# Mutating a minibinder against a MerR regulator

A phenylalanine on a loop near the N terminus was the landmark of this site on the target, a DNA-binding MerR transcriptional regulator from Actinomycetota. The structures and outcomes described here were all computed, not measured, and real binding may differ.

Target sequence: MSPLPFDDPAAPLYSVGQVAGMLAVQPAFLRRLDTHAVVSPARSDGGQRRYSRHQVEQLQQVCALVDEGVTLPGVRHVLGLRARVAELEAEVARLRRR

Starting minibinder, 80 residues: SLPIPELLSKIYDEFLDFLKENGVKVSGWEAYKKFPHIARVLSESVSVDALFEELKKIVPSVSDKAKREFAEKIIRVINA

The two are predicted to dock like this:
């Protein structure tokens, strides 16, 4: 029997209510993050937001930054810069292995 | 049968209920951090025994009976 793809970090799994419970935040906060393009989850066939495991981890970073007093535009910039650093580090690793 | 992402989300809710029913007092983040271990086991094997062994690691305070009943329930949900 082939392995099931249950551990896909990009699969859109978790509802707004589930993620709000995980992070101890209001669902409205998560919706505001989507509206401001900070973290934008996929939509189910019924239009419900579905967050992946990767996005839950991003949202945890968002919560930490907001707790430090970073504005939402600032949070977007931090997440974008962190993604770029990760890309560059992966590229350096690939080049070092060649 | 449910699409794979919806099925796994349902399994997550069953896991939260299992923790609550068995008096495991953890934050939402702590409960979430335990769940990837279950997802990994299920991605490797759809097996009551494999899930039971993982539950022994992540919720040692829960009785073996309750762990096995939960594992059997999850496998039934997957196979439904």
């Amino acid at each position: 029997m082939s392995p099931l793809p249950f551990d896909d970090p990009a699969a859109p799994l978790y509802s707004v209510g589930q993620v709000a419970g995980m992070l101890a935040v209001q669902p409205a906060f998560l919706r505001r993050l989507d509206t401001h393009a900070v973290v934008s989850p996929a939509r189910s066939d019924g239009g419900q937001r579905r967050y992946s495991r990767h996005q839950v981890e991003q949202l945890q970073q968002v919560c930490a930054l907001v707790d430090e007093g970073v504005t939402l535009p600032g949070v977007r910039h931090v997440l974008g810069l962190r993604a770029r650093v990760a890309e560059l580090e992966a590229e350096v690793a690939r080049l070092r292995r060649r | 049968s449910l699409p794979i992402p919806e099925l796994l989300s349902k399994i997550y809710d069953e896991f939260l209920d299992f923790l609550k029913e068995n008096g495991v007092k953890v934050s939402g983040w702590e409960a979430y951090k335990k769940f990837p271990h279950i997802a990994r086991v299920l991605s490797e094997s759809v097996s009551v025994d494999a899930l039971f062994e993982e539950l022994k690691k992540i919720v040692p305070s829960v009785s073996d009976k309750a762990k096995r009943e939960f594992a059997e329930k999850i496998i039934r949900v997957i196979n439904a």

The binder's first two helices surrounded that residue, Phe6, with aliphatic side chains and also reached target Tyr14, Gln18 and Met22. Every mutation was made in the binder, on the best design so far, called the reference.

## Trial 1: Gly13

Glycine in place of Asp13 gave a poorer predicted binder. The aspartate had hydrogen-bonded to target Gln18, which glycine only grazed. Losing that bond, along with glycine's low helix propensity, probably outweighed a new salt bridge between binder Glu6 and target Arg50.

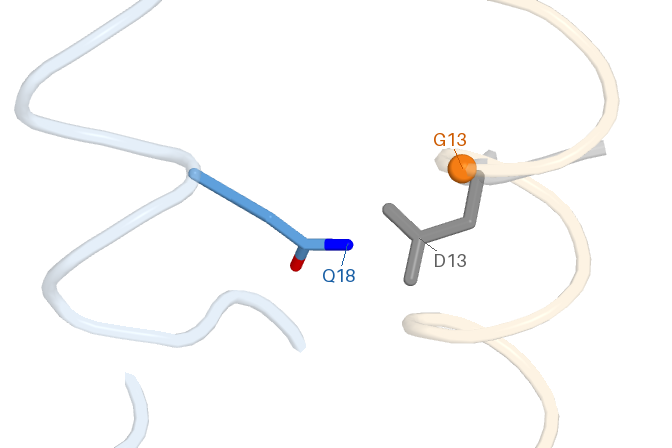
Glycine (orange) in place of Asp13 (gray), with target Gln18 (blue). Each close-up shows one of several predicted models, with close polar atoms joined by dashes; some don't hold up in repeat predictions, and the text doesn't count them.

## Trial 2: Met32, His40 and Tyr42

With methionine in place of Tyr32, histidine in place of Arg40 and tyrosine in place of Leu42, the predicted effect was strongly negative. No reliable pose emerged. Tyr32 had lain against target Tyr14, Met22 and Val56 and hydrogen-bonded to Glu57, while Leu42 had touched target Phe6, so either patch could have suffered.

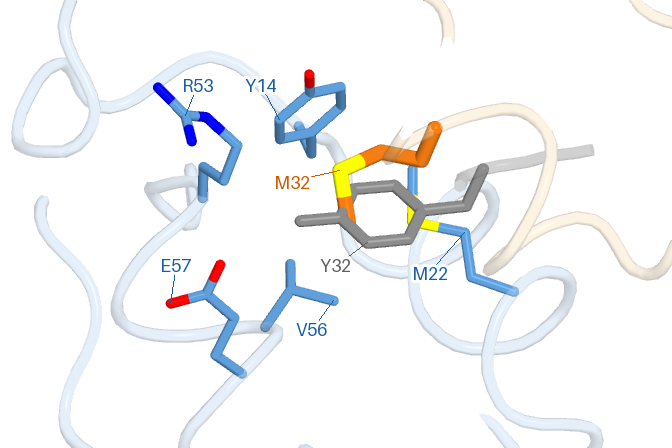
Methionine in place of Tyr32, with target Tyr14, Met22, Val56 and Glu57.

## Trial 3: Gln32

Glutamine in place of Tyr32 made binding far less likely, by the model. This mutation alone left the binder's placement uncertain. A flexible amide presumably could not replace a ring on that largely hydrophobic surface.

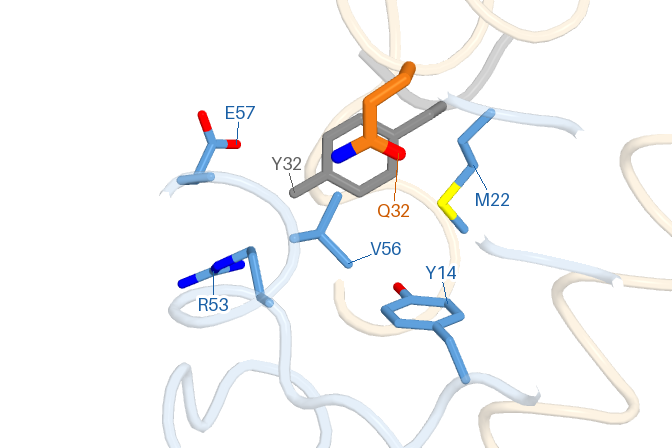
Glutamine in place of Tyr32, overlaid on the reference pose, with target Tyr14, Met22 and Val56.

## Trial 4: Tyr7 and Asp9

Tyrosine in place of Leu7 and aspartate in place of Ser9 produced a much poorer predicted binder, with no dependable pose. Leu7 had rested on target Phe6, and Ser9 had hydrogen-bonded to target Gln18, Arg50 and the Leu13 backbone. Aspartate's lack of a donor hydroxyl may have mattered, as may tyrosine's bulk.

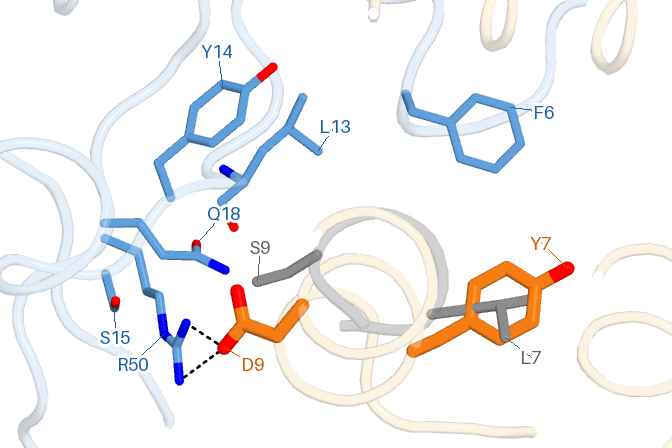
Aspartate in place of Ser9 and tyrosine in place of Leu7, with target Phe6, Gln18 and Arg50.

## Trial 5: Lys28, Arg33 and Ser40

Lysine in place of Gly28, arginine in place of Lys33 and serine in place of Arg40 had a negative predicted effect. Lys28 settled against target Gly21, but binder Trp29 exchanged its backbone hydrogen bond with target Met22 for simple packing. Replacing the adjacent glycine may have shifted the main chain.

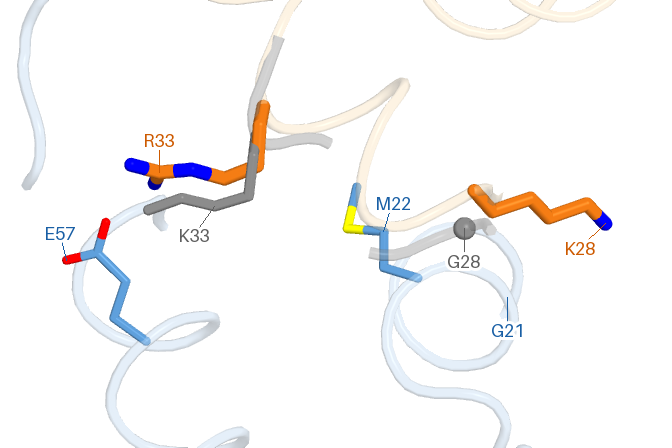
Lysine in place of Gly28 and arginine in place of Lys33, with target Gly21, Met22 and Glu57.

## Trial 6: Val9 and Trp12

Valine in place of Ser9 and tryptophan in place of Tyr12 left the design much less likely to bind, by the model. It could not be placed convincingly. Valine cannot make serine's side-chain hydrogen bonds, and tryptophan may have been too large where Tyr12 had met target Tyr14, Gln18 and Met22.

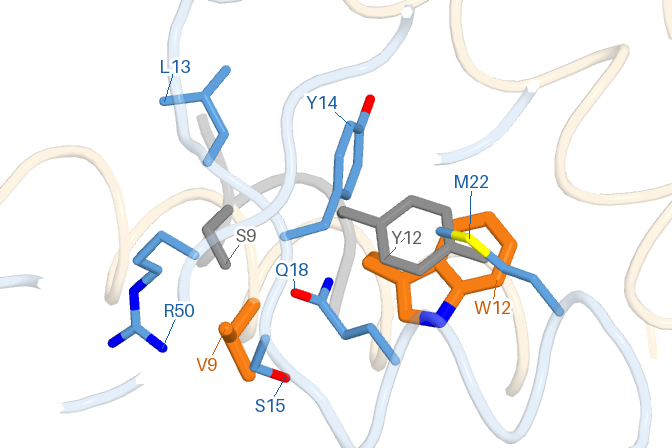
Valine in place of Ser9 and tryptophan in place of Tyr12, with target Tyr14, Gln18 and Met22.

## Trial 7: Ile43

Isoleucine in place of Ser43 had a large negative predicted effect. Serine had only skimmed the target's N-terminal loop. Isoleucine engaged Leu4 there, but binder Ile4 and Leu7 came off target Phe6, and binder Leu8 off target Leu13. The branched side chain plausibly pushed the loop out of its seat.

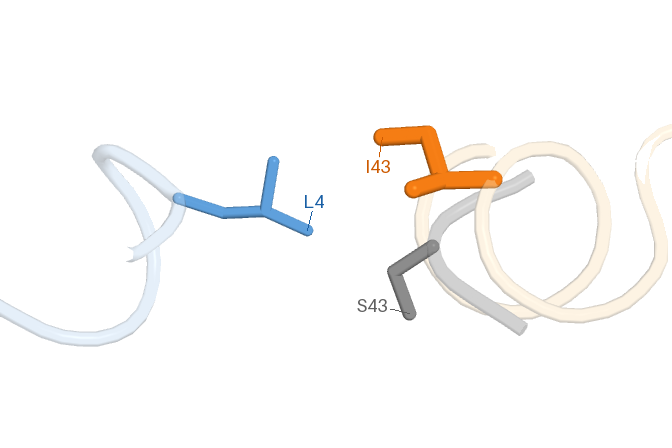
Isoleucine in place of Ser43, with target Leu4 and the old binder overlaid on the new pose.

## Trial 8: Glu5, Arg12 and Phe32

Glutamate in place of Pro5, arginine in place of Tyr12 and phenylalanine in place of Tyr32 gave a far poorer predicted binder. Its pose was unreliable. Putting a charge where Tyr12 had covered target Tyr14 and Met22 was a plausible cause, though no mutation was isolated.

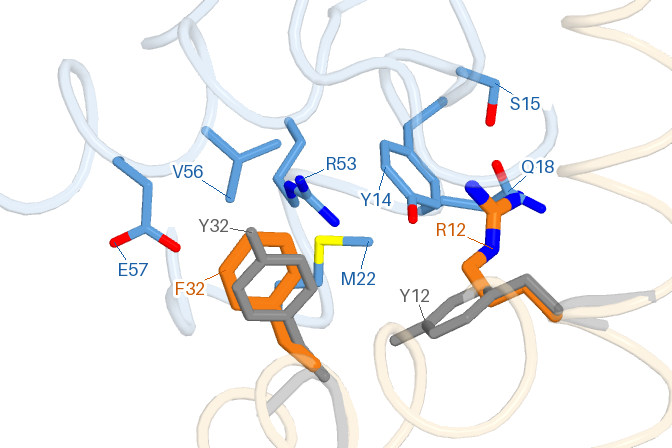
Phenylalanine in place of Tyr32 and arginine in place of Tyr12, overlaid on the reference pose, with target Tyr14, Gln18 and Met22.

## Trial 9: Tyr35 and Asp39

For tyrosine in place of Phe35 and aspartate in place of Ala39, the predicted effect was sharply negative, and no credible complex resulted. Phe35 had touched target Tyr14, and Ala39 target Phe6. Burying a carboxylate against the latter ring would probably be costly.

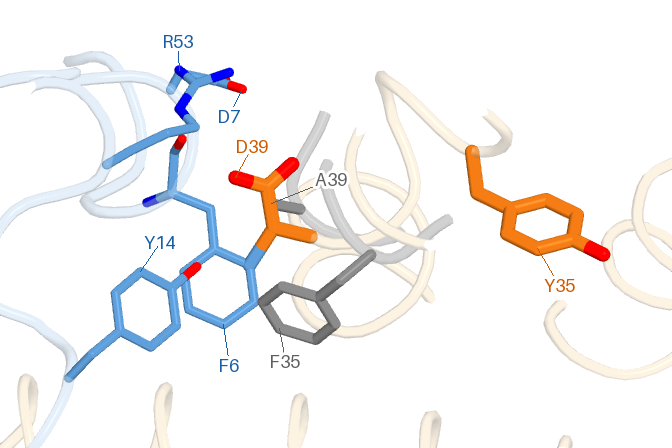
Aspartate in place of Ala39 and tyrosine in place of Phe35, with target Phe6, Asp7 and Tyr14.

## Trial 10: Lys30

Lysine in place of Glu30 left predicted binding about the same. Neither residue kept contact with the target, which likely explained the tolerance for charge reversal. The starting design remained the reference.

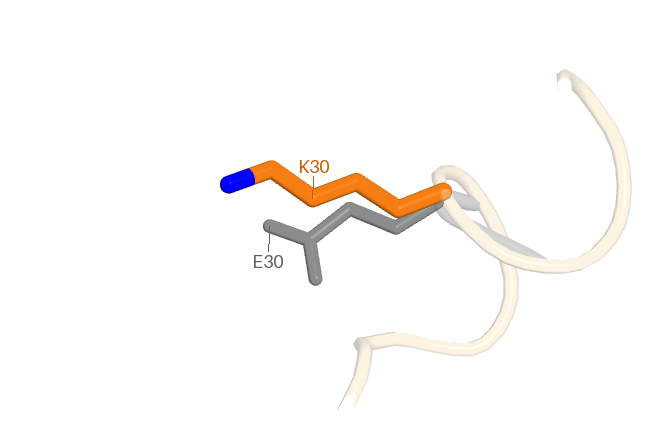
Lysine in place of Glu30, with no target residue near enough to draw.

## Trial 11: Pro8 and Phe32

Proline in place of Leu8 and phenylalanine in place of Tyr32 yielded a better predicted binder, and both were carried forward. Proline kept leucine's contacts with target Phe6 and Leu13. Phe32 gave up the hydrogen bond to target Glu57 but still covered Tyr14, Met22 and Val56, and added Arg53. Binder Glu6 also gained a salt bridge to target Arg50. The ring at position 32 seemed to matter more than its hydroxyl, although neither mutation could be credited alone.

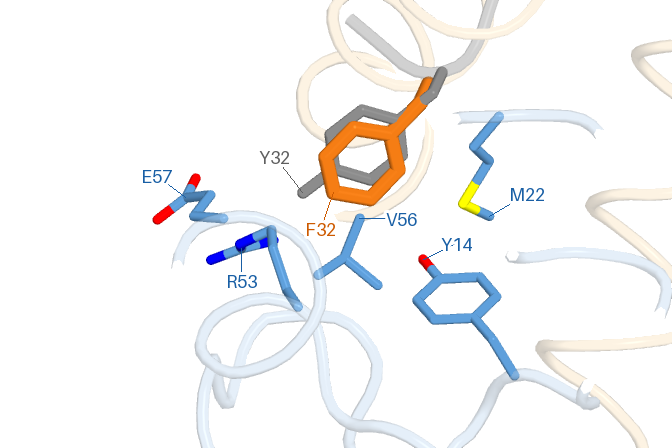
Phenylalanine in place of Tyr32, with target Tyr14, Met22, Arg53 and Val56.

## Trial 12: Phe12, Glu13 and Tyr35

Phenylalanine in place of Tyr12, glutamate in place of Asp13 and tyrosine in place of Phe35 made binding far less likely, by the model. Conservative as they were, they left no trustworthy pose. Glutamate may have overreached target Gln18, or the hydroxyl of Tyr35 may have fitted badly beside target Tyr14.

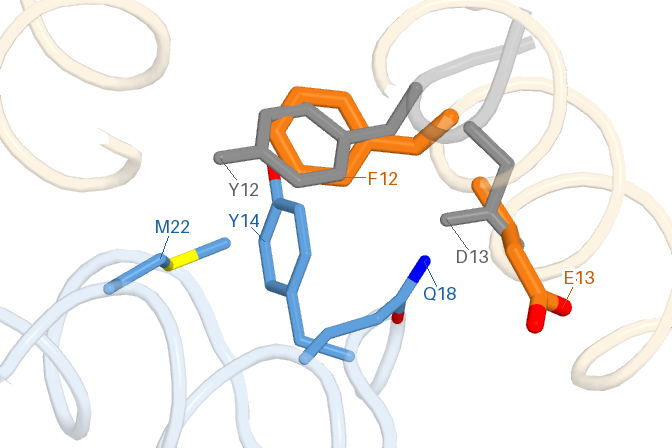
Phenylalanine in place of Tyr12 and glutamate in place of Asp13, with target Tyr14, Gln18 and Met22.

## Trial 13: Leu12, Tyr32 and Met39

Leucine in place of Tyr12, tyrosine in place of Phe32 and methionine in place of Ala39 gave a much poorer predicted binder. Leu12 and Met39 kept their predecessors' partners, while Tyr32 left target Tyr14 and hydrogen-bonded to the target's Arg53 backbone. These modest contact changes did not explain so large a drop.

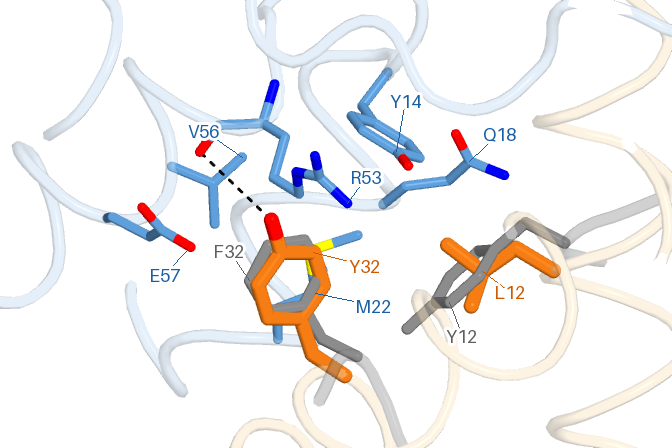
Tyrosine in place of Phe32 and leucine in place of Tyr12, with target Tyr14, Met22 and Arg53.

## Trial 14: Lys1, Met29 and Glu40

With lysine in place of Ser1, methionine in place of Trp29 and glutamate in place of Arg40, the predicted effect was heavily negative and the pose uncertain. Trp29 had spanned target Leu23, Glu57 and Gln60, a surface methionine probably could not cover. Glu40 might also have repelled target Asp7.

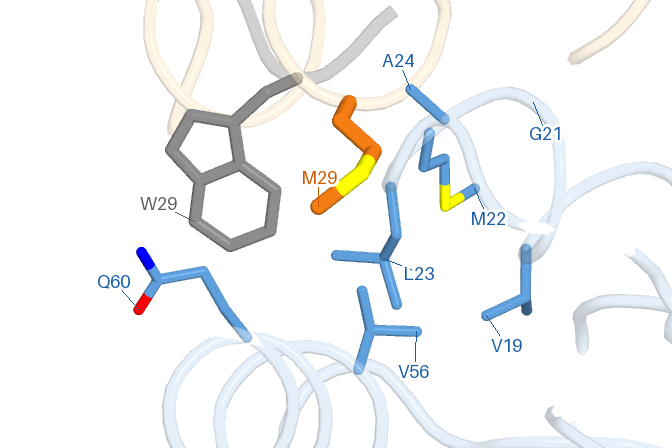
Methionine in place of Trp29, overlaid on the reference pose, with target Met22, Leu23 and Gln60.

## Trial 15: Asn36

Asparagine in place of Pro36 had a positive predicted effect and joined the reference. Both residues leaned on target Arg53, but binder Trp29 now regained a contact with target Val56 lost in trial 11. Removing a proline may have let the second helix settle more comfortably.

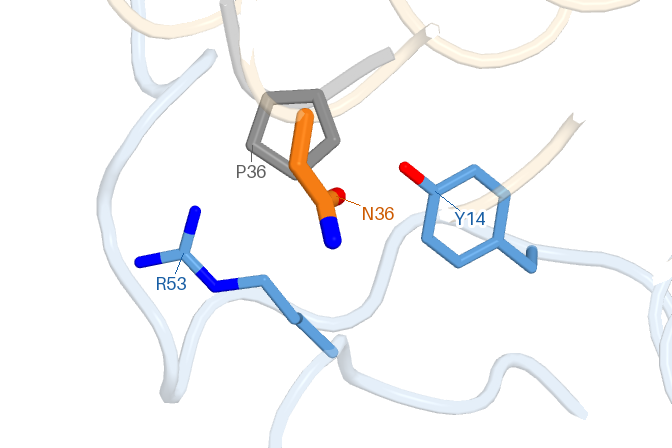
Asparagine in place of Pro36, with target Tyr14 and Arg53.

## Trial 16: His8, Phe12 and Thr45

Histidine in place of Pro8, phenylalanine in place of Tyr12 and threonine in place of Ser45 made the design more likely to bind, by the model, and all were kept. His8 reached target Tyr14 as well as Phe6 and Leu13, Phe12 preserved tyrosine's contacts, and Thr45 made no lasting contact. Hydrogen bonds appeared between the binder's Pro5 backbone and target Arg50, and between binder Asn36 and target Arg53, though binder Phe35 left target Tyr14. Credit could not be divided, but Phe12 now looked an unlikely sole cause of the drop in trial 12.

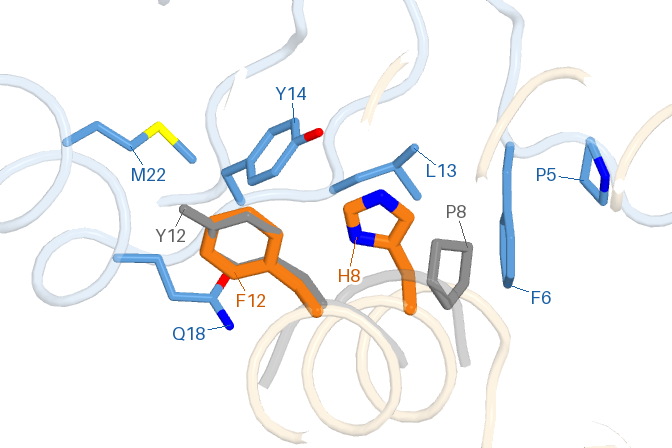
Phenylalanine in place of Tyr12 and histidine in place of Pro8, with target Phe6, Leu13, Tyr14 and Met22.

## Trial 17: Asp36

Aspartate in place of Asn36 gave a poorer predicted binder. Asparagine's hydrogen bond and packing with target Arg53 disappeared, and the carboxylate sat close to target Glu57. Repulsion apparently outweighed any attraction to the arginine, and Asn36 stayed.

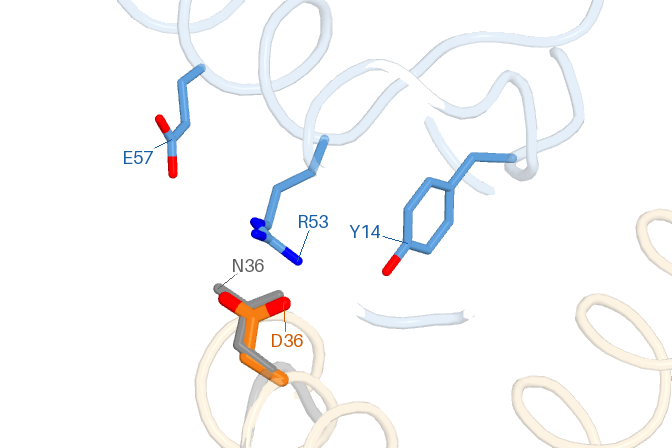
Aspartate in place of Asn36, with target Tyr14, Arg53 and Glu57.

## The final design and what the target favored

The best design came from trial 16 and carried His8, Phe12, Phe32, Asn36 and Thr45. It was a far better predicted binder than the start, with a confidently modelled interface.

Final sequence: SLPIPELHSKIFDEFLDFLKENGVKVSGWEAFKKFNHIARVLSETVSVDALFEELKKIVPSVSDKAKREFAEKIIRVINA

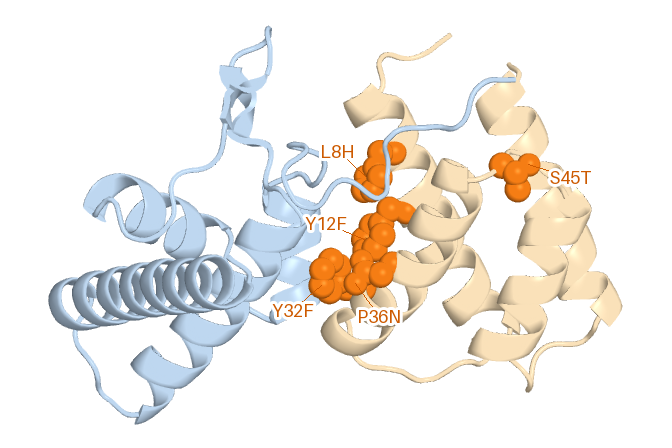
The final complex, with the target pale blue, the binder pale orange and side chains differing from the start as orange spheres.

The predictions favored a hydrophobic collar around target Phe6, built from binder Ile4, Leu7, Ile11, Ala39 and Leu42, with His8 bridging to target Tyr14. They favored aromatic rings at binder positions 12 and 32 over target Tyr14 and Met22, with no hydroxyl required, and binder Trp29 against target Leu23 and Val56, its backbone bonded to Met22. The preferred polar partners were binder Ser9 and Asp13 for target Gln18, binder Glu6 and Ser9 for target Arg50, and a neutral amide at binder position 36 for target Arg53.

Single mutations in the binder argued against glycine at 13, glutamine at 32, negative charge at 36 and branched bulk at 43. Replacing Ser9, Trp29 or Ala39, removing the ring at 12 or putting tyrosine at 35 was also disfavored in the predictions, though only ever tested alongside other mutations.